User: The target is a YcfA family protein: MVKSRRYRGNDIINSLTNKGFERKNSHHIKLILKIDGKKTPIRTKISHSDRTTEISDNIIKKIARQLSFVNSDNKIDWDSFGRFIECSMSYEEYVGYLKDRGVI

The starting binder is a nanobody, numbered sequentially along its chain: QVQLVESGGGLVQAGGSLRLSCVVSGSFAGIYLMGWYRQAPGKQRELVAAINNFGKTKYVDSVKGRFTISKDNAKKTVYLQMNSLKPEDTADYFCNLKILAYDDLEVWGQGTQVTVSS

Predicted structure:
């Protein structure tokens, strides 16, 4: 994936909830990763208006960074992000990815 | 809750060295960027040095080659080694952390004064 793919908010919400994120509906839809029932620092939010529409490029970049899909040069790792949202990255793979980045 | 305690500031002659330390209390998880900022009287606070989770560092041009940022994850400490100090390095130095959150989250220390006499 050479450039960011367009995603709808529900695509992101569904992928995250299938991978151990807890969803809470408030002013925004909040998603937080839990491991063994315990909250981690890994979290993002999606506006209710973005659920059924394509999320802007700037917002997608923020989500990718919040989920820690960044390389050592601080550029977004679009390939891993795409694999994660499109369900070709497993939960265990993602946990290892996060540990490599030192955020968990 | 995350808290920062800076130490190592003081008065030093030009050409001298100081090592600043910033000890992080509370959870170290979720921190993705650690840095030192400084603010001289009448000036805006400026980035001096930063280090990310991969160990990649970044420096303002005026300190390159003289200052070194490093971290010790076991001691939850960020360091700034300051060599070849100049009077223009005189400032209040602040430790800063950027932490993963729903919105941008920064934590600042109280600051430690560095005074470089000519």
């Amino acid at each position: 994936m050479v450039k960011s793919r367009r995603y709808r908010g529900n695509d992101i919400i569904n992928s995250l909830t299938n991978k151990g994120f807890e969803r809470k509906n408030s002013h925004h839809i909040k998603l937080i990763l839990k491991i063994d029932g315990k909250k981690t620092p890994i979290r993002t939010k999606i506006s209710h208006s973005d659920r059924t529409t394509e999320i802007s490029d700037n917002i997608i970049k923020k989500i990718a960074r919040q989920l820690s899909f960044v390389n050592s040069d601080n550029k977004i790792d679009w390939d891993s992000f795409g694999r994660f949202i499109e369900c070709s990255m497993s939960y265990e793979e993602y946990v290892g990815y996060l540990k490599d980045r030192g955020v968990i | 809750q995350v808290q920062l305690v800076e130490s190592g500031g003081g008065l030093v002659q030009a050409g001298g060295s100081l090592r600043l330390s910033c000890v992080v209390s509370g959870s170290f998880a979720g921190i993705y960027l650690m840095g030192w900022y400084r603010q001289a009287p009448g000036k805006q606070r400026e980035l001096v040095a930063a280090i990310n989770n991969f160990g990649k560092t970044k420096y303002v041009d005026s300190v390159k080659g003289r200052f070194t940022i490093s971290k010790d994850n076991a001691k939850k400490t960020v360091y700034l080694q300051m060599n070849s100090l100049k009077p223009e390095d005189t400032a209040d130095y602040f430790c800063n952390l950027k932490i993963l959150a729903y919105d941008d989250l920064e934590v600042w220390g109280q600051g430690t004064q560095v005074t470089v006499s000519s």

Advisor: Every structure and binding outcome here is predicted, not measured.

User: G30V/N52T changes the binder's Gly30 in CDR1 and Asn52 in CDR2, which hydrogen-bond to the backbones of target Val103 and Ser72, respectively. Does it strengthen binding?

Advisor: No, predicted binding gets weaker, so the starting design remains the baseline. The mutant has no reliable pose from which to read contacts. Branched valine may restrict a backbone that glycine leaves flexible, though either replacement could be responsible.

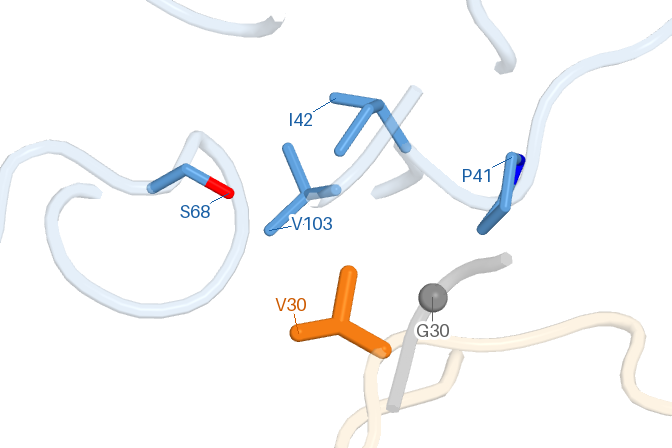
G30V, with the old residue in gray, the new side chain in orange, and target Pro41, Ile42, Ser68 and Val103 in blue. Only one of the repeated predictions is pictured each time, with dashes for its possible hydrogen bonds; the discussion ignores those that don't recur across predictions.

User: G30D/N53Q alters that glycine and CDR2's Asn53, which hydrogen-bonds to the backbone of target Arg101. What is your verdict: a help, a hindrance, or neither?

Advisor: A large hindrance, by prediction, and the binder's placement becomes uncertain. Aspartate may put a charge too near the target's nonpolar Val103, while the longer glutamine could overshoot its hydrogen-bond partner.

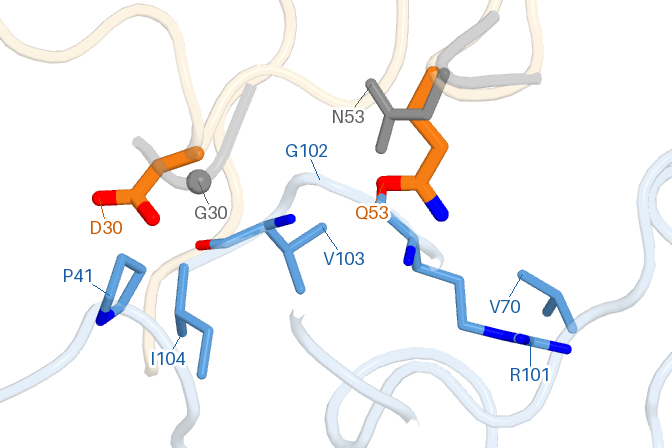
G30D/N53Q laid onto the baseline pose, with target Pro41, Arg101, Gly102 and Val103.

User: G30P/A101G/Y102F changes Gly30 plus CDR3's Ala101 and Tyr102. Both CDR3 residues make backbone hydrogen bonds to target Gln66, and the tyrosine lies against target Lys30, Arg43, Thr44 and Lys45. Keep or toss?

Advisor: Toss; computed binding worsens sharply, with no dependable pose. Proline constrains the backbone and has no amide hydrogen, making it a drastic substitute for glycine, but this mutant alone cannot separate the replacements.

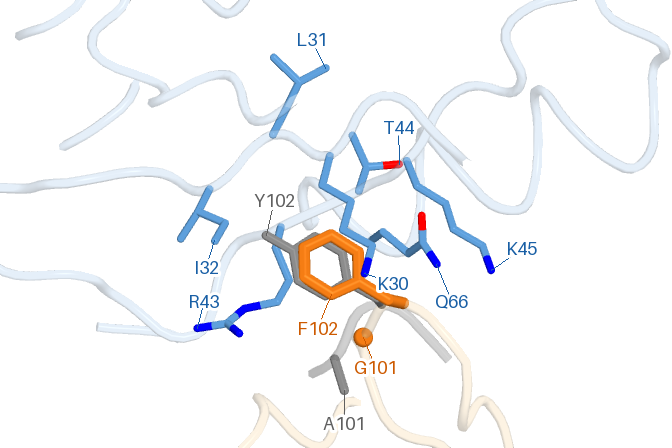
Y102F and A101G beside target Lys30, Arg43, Thr44, Lys45 and Gln66.

User: In A29F/F54Q/I99F, CDR1's Ala29 starts out grazing target Pro41 and Val103, CDR2's Phe54 rests on target Asn71, Ser72 and Arg101, and CDR3's Ile99 has no consistent partner. Is this deleterious?

Advisor: Yes, it is predicted to be strongly deleterious. No trustworthy contacts emerge to explain why, although two new aromatic rings might crowd the loops.

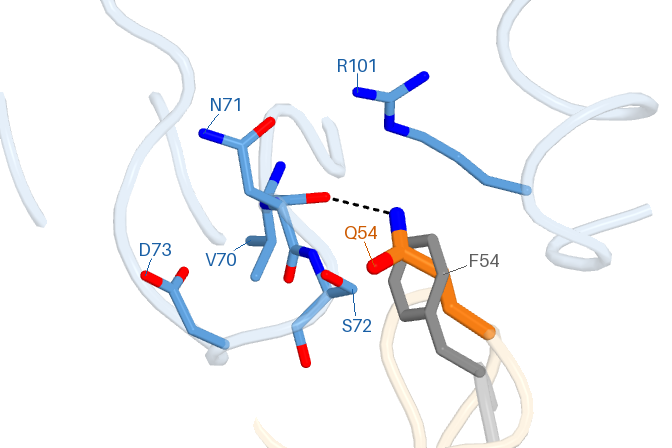
F54Q near target Asn71, Ser72, Asp73 and Arg101.

User: Suppose A29I/K56R/Y102F is introduced, changing binder Ala29 and Tyr102 along with CDR2's Lys56, which leans on target Asp73. What happens to binding?

Advisor: It is expected to weaken greatly, and the binding geometry is unresolved. Arginine preserves the positive charge, so altered shape, there or at position 29, is a more plausible cause than net charge.

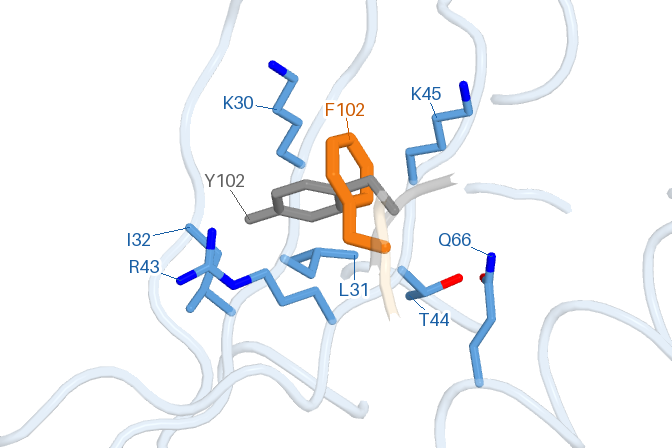
Y102F among target Lys30, Ile32, Arg43 and Lys45.

User: G30M/N53F replaces the binder residues that hydrogen-bond to target Val103 and Arg101. Determine whether it retains, exceeds, or falls short of the baseline's binding.

Advisor: It falls far short in the prediction, without settling into a clear pose. Both positions approach the target's main chain closely, so there may be little room for bulky hydrophobic groups.

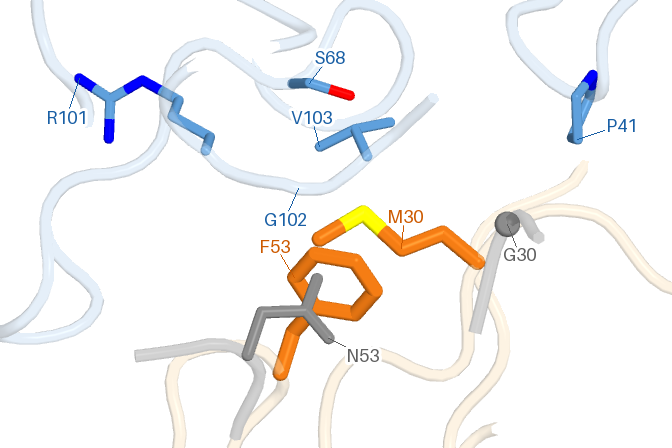
N53F and G30M with target Pro41, Arg101, Gly102 and Val103.

User: F54L/K56N/D103Q changes binder Phe54 and Lys56, which cover target Asn71 to Asp73, and CDR3's Asp103, which forms a salt bridge with target Lys45. Does it strengthen binding?

Advisor: No, modelled binding gets much weaker. New contacts cannot be assigned, but neutral glutamine cannot supply a salt bridge, which may account for part of the loss.

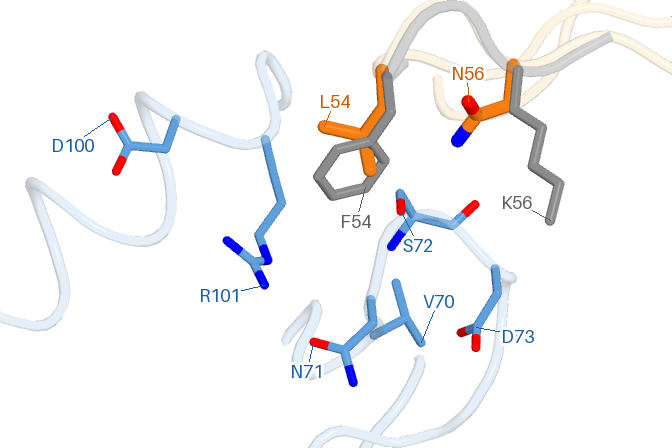
F54L and K56N superimposed on the baseline pose, near target Asn71, Ser72, Asp73 and Arg101.

User: I31D/K56N replaces CDR1's Ile31, which only brushes target Val103, and the binder lysine beside target Asp73. A help, a hindrance, or neither?

Advisor: A major predicted hindrance, leaving the pose in doubt. Both replacements make the binder more negative, and aspartate may be costly to strip of water next to a valine.

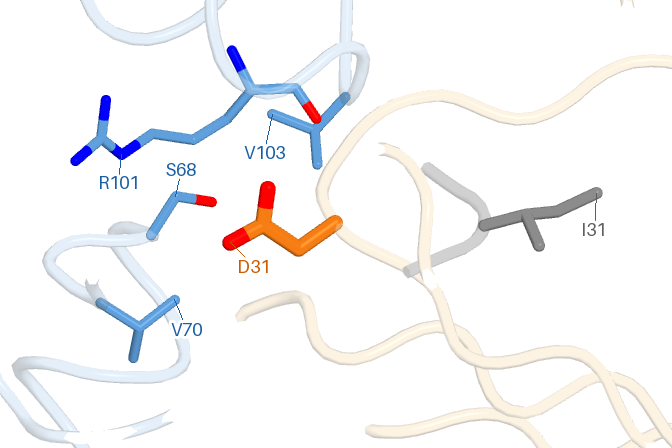
I31D laid onto the baseline pose, with target Ser68, Val70, Arg101 and Val103.

User: A29H/F54W/Y102W enlarges the binder side chains next to target Pro41, Asn71 and Arg43, respectively. Keep or toss, binding-wise?

Advisor: Toss; predicted binding is far worse, and no convincing complex forms. The larger rings may not fit, although which one matters is unclear.

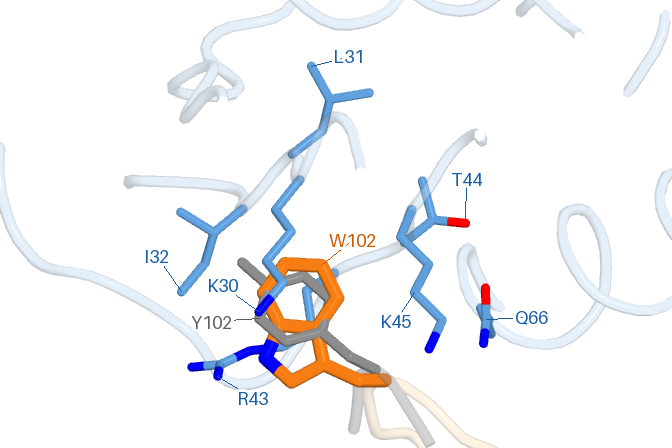
Y102W beside target Lys30, Ile32, Arg43 and Lys45.

User: F54M/A101E swaps out the binder's ring on target Arg101 and its alanine bonded to target Gln66. Is it deleterious to binding?

Advisor: Yes, severely so in the computed result, which offers no reliable interface. Binder position 101 bonds through its backbone, so a long, charged side chain could simply get in the way.

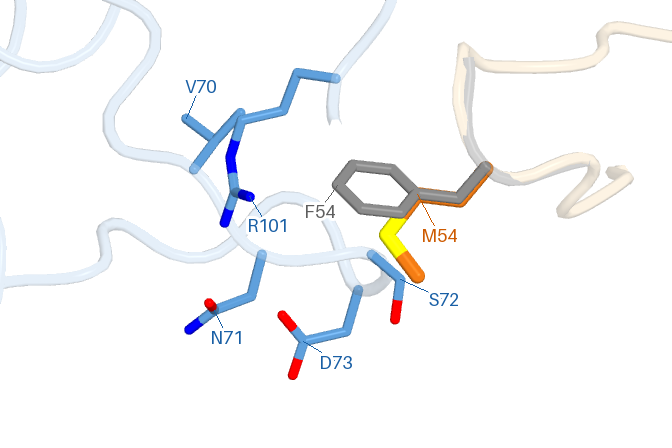
F54M overlaid on the baseline pose, near target Asn71, Ser72 and Arg101.

User: Suppose the binder takes G30P/N52D/Y102H, at residues that hydrogen-bond to target Val103, Ser72 and Gln66. What happens?

Advisor: Binding probably weakens a great deal, according to the prediction, and the new contacts are unknown. Proline may distort CDR1, aspartate loses asparagine's side-chain hydrogen-bond donor, and histidine offers a smaller, more polar ring.

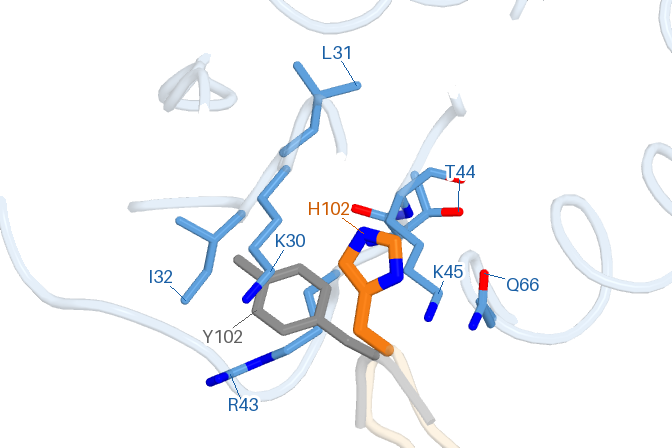
Y102H placed on the baseline pose, among target Lys30, Arg43, Lys45 and Gln66.

User: G30P/F54K/A101G alters a residue in each binder loop, facing target Val103, Arg101 and Gln66 in turn. Does it retain, exceed, or fall short of the baseline's binding?

Advisor: Its modelled binding falls far short, with no well-defined placement. Besides the constraint from proline, the new lysine might be repelled by target Arg101.

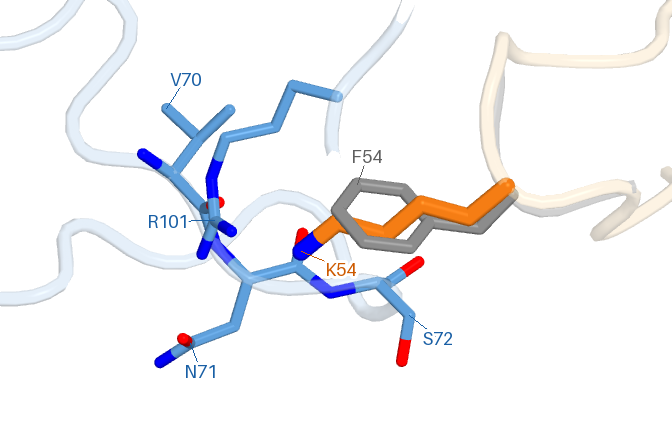
F54K laid onto the baseline pose, beside target Val70, Asn71, Ser72 and Arg101.

User: A29P/G30D/N52D changes the CDR1 pair by target Val103 and the binder asparagine bonded to target Ser72. Does it strengthen binding?

Advisor: No, binding is predicted to get much weaker, and the pose is unreliable. Adding proline while removing the neighboring glycine could reshape CDR1, and the added charges may compound that.

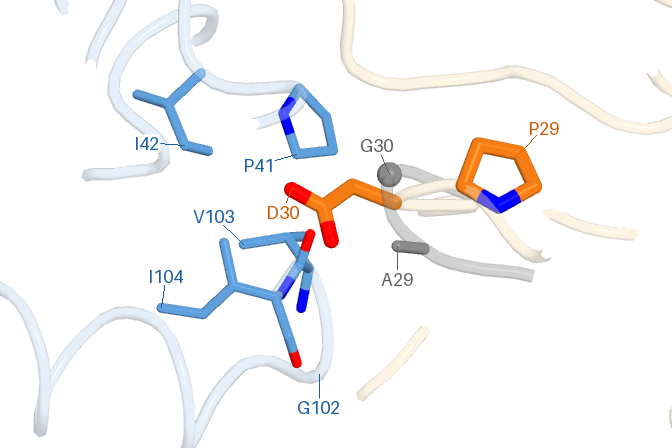
G30D and A29P overlaid on the baseline pose, with target Pro41, Ile42 and Val103.

User: What is your verdict on G30P/F54K/Y102F, where the original binder residues meet target Val103, Arg101 and Lys45, respectively: help, hindrance, or neither?

Advisor: A severe hindrance in the prediction, with no interface clear enough to interpret. G30P/F54K also fares badly alongside A101G, which casts suspicion on the shared pair.

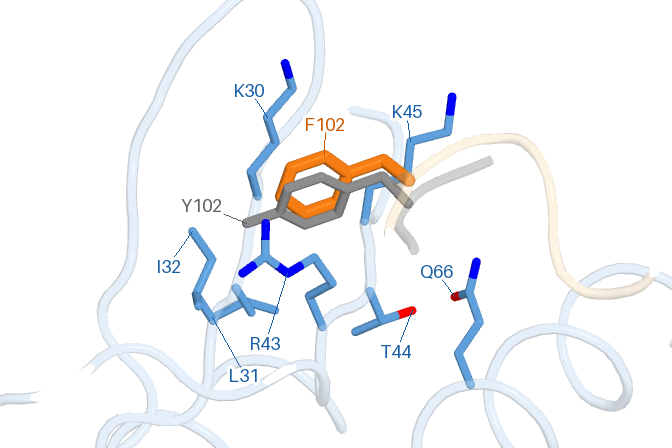
Y102F with target Lys30, Ile32, Thr44 and Gln66.

User: G30D/L100I changes binder Gly30 and CDR3's Leu100. Both touch target Val103, and the leucine also sits against target Gln66. Keep or toss?

Advisor: Toss; expected binding drops steeply and the pose is uncertain, so the baseline is still the starting design. Aspartate may be poorly tolerated at position 30, though isoleucine's branch near the backbone could also disturb packing.

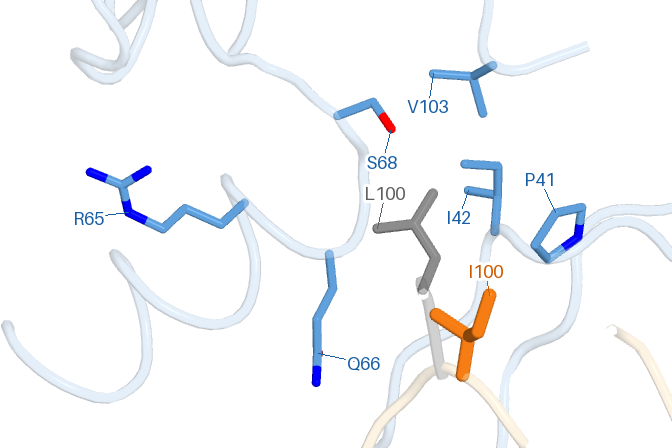
L100I among target Pro41, Ile42, Gln66 and Val103.

User: A101G/Y102F replaces the two binder residues bonded to target Gln66, including the ring against target Lys30 and Arg43 to Lys45. Is it deleterious?

Advisor: No, it is predicted to be advantageous, and this mutant becomes the baseline. Both backbone hydrogen bonds to target Gln66 persist, and Phe102 keeps the tyrosine's partners while adding target Ile32. Elsewhere, binder Lys56 shifts from target Asp73 to Ser72.

Without its hydroxyl, the ring may better suit a surface formed by isoleucine and the hydrocarbon stems of lysine and arginine, and glycine may help it settle there. Neither replacement can be credited alone. Since G30P/A101G/Y102F differs only by its proline, that earlier loss can now be attributed to G30P.

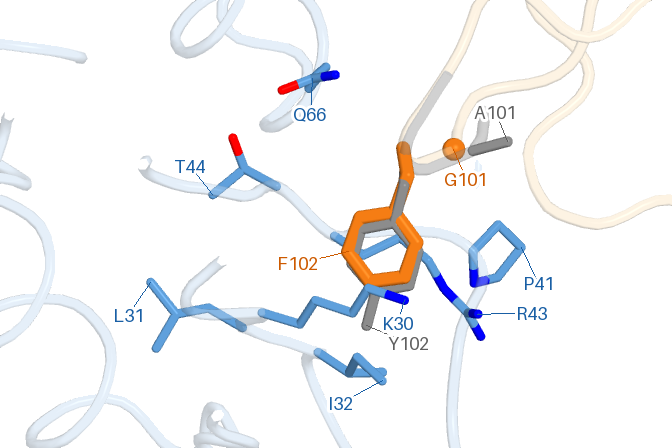
Y102F and A101G beside target Lys30, Ile32, Arg43 and Gln66.

User: Suppose Y32L/F54A/K58H is added to this baseline. CDR1's Tyr32 and CDR2's Lys58 have no lasting contact with the target, while binder Phe54 rests on target Asn71, Ser72 and Arg101. What happens to binding?

Advisor: It is predicted to improve greatly, so all three replacements join the baseline. Leu32 nestles against target Arg65, Ser68 and Val70, and His58 meets target Ser72 and Asp73. Ala54 still touches target Arg101, and their backbones now share a hydrogen bond.

The neighbors adjust too. Binder Leu33 reaches target Ser72 and Asn74, and a hydrogen bond from binder Asn53 moves from the backbone of target Arg101 to that of Gly102. Binder Gly30 loses its bond to target Val103, and binder Lys56 largely withdraws from target Ser72. Trimming the ring plausibly lets CDR2 approach more closely while leucine and histidine engage more surface, but their individual shares are unknown.

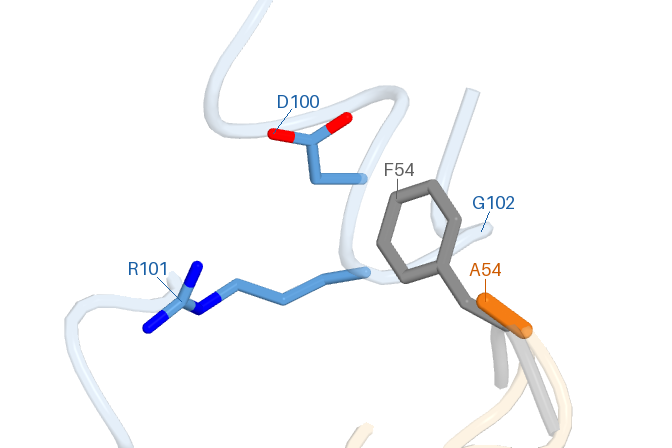
F54A with the previous binder laid onto the new pose, near target Asp100, Arg101 and Gly102.

User: A54F/K56H restores the ring where binder Ala54 meets target Arg101 and replaces binder Lys56, now just skimming target Ser72. Determine whether it retains, exceeds, or falls short of the baseline's binding.

Advisor: It falls far short in predicted binding and is not carried forward. No credible pose results. The ring may no longer fit where the backbones meet, although His56 could also contribute.

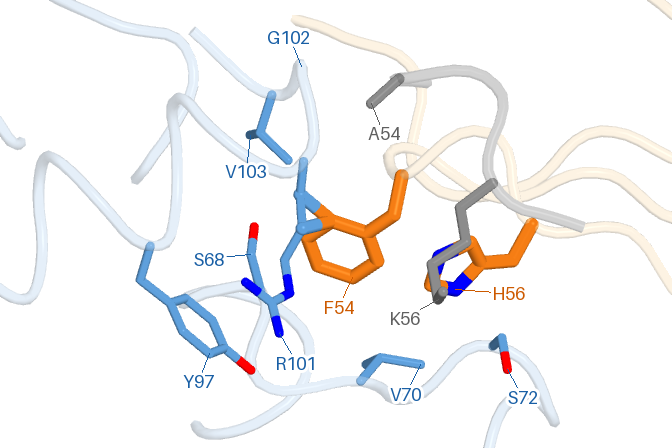
A54F/K56H with target Val70, Ser72, Arg101 and Gly102.

User: Which design is best overall, and what does this target want from a binder?

Advisor: The best carries Y32L/F54A/K58H/A101G/Y102F. Its interface is modelled with confidence, and it is predicted to bind far better than the start.

Its sequence is: QVQLVESGGGLVQAGGSLRLSCVVSGSFAGILLMGWYRQAPGKQRELVAAINNAGKTHYVDSVKGRFTISKDNAKKTVYLQMNSLKPEDTADYFCNLKILGFDDLEVWGQGTQVTVSS

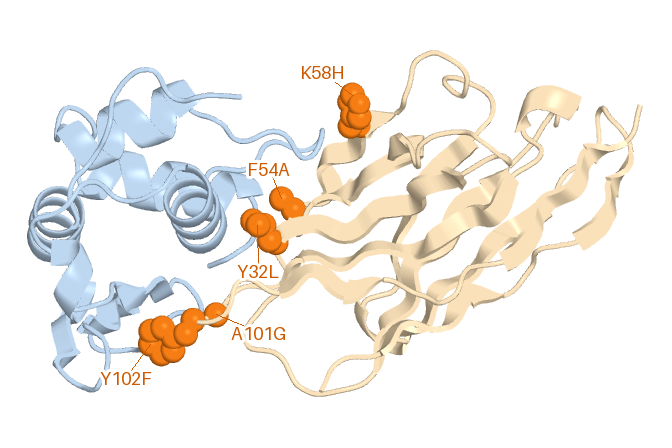
The whole final complex, with the target pale blue, the binder pale orange, and side chains that differ from the start as orange spheres.

In CDR3, the predictions favor a hydrophobic Leu100 against target Pro41, Ile42 and Val103, followed by a flexible Gly101 and a nonpolar aromatic Phe102. That pair holds target Gln66 through backbone hydrogen bonds, with the ring reaching target Ile32. Acidic Asp103 pairs with target Lys45, and Asp104 lies against target Lys62 and Gln66.

In the other loops, they favor aliphatic Leu32 by target Val70, His58 by target Ser72 and Asp73, and polar Asn53 with small Ala54 along the target backbone at Arg101 and Gly102. Binder Leu33, Lys98 and framework Tyr37 surround target Asn74, though no mutant tests them.

The predictions disfavor proline at binder position 30, and every mutant that gives up this glycine fares worse. They also lean against added negative charge in CDR1, loss of the salt bridge, and renewed bulk at position 54, but those cautions are less certain because each rests on replacements made together.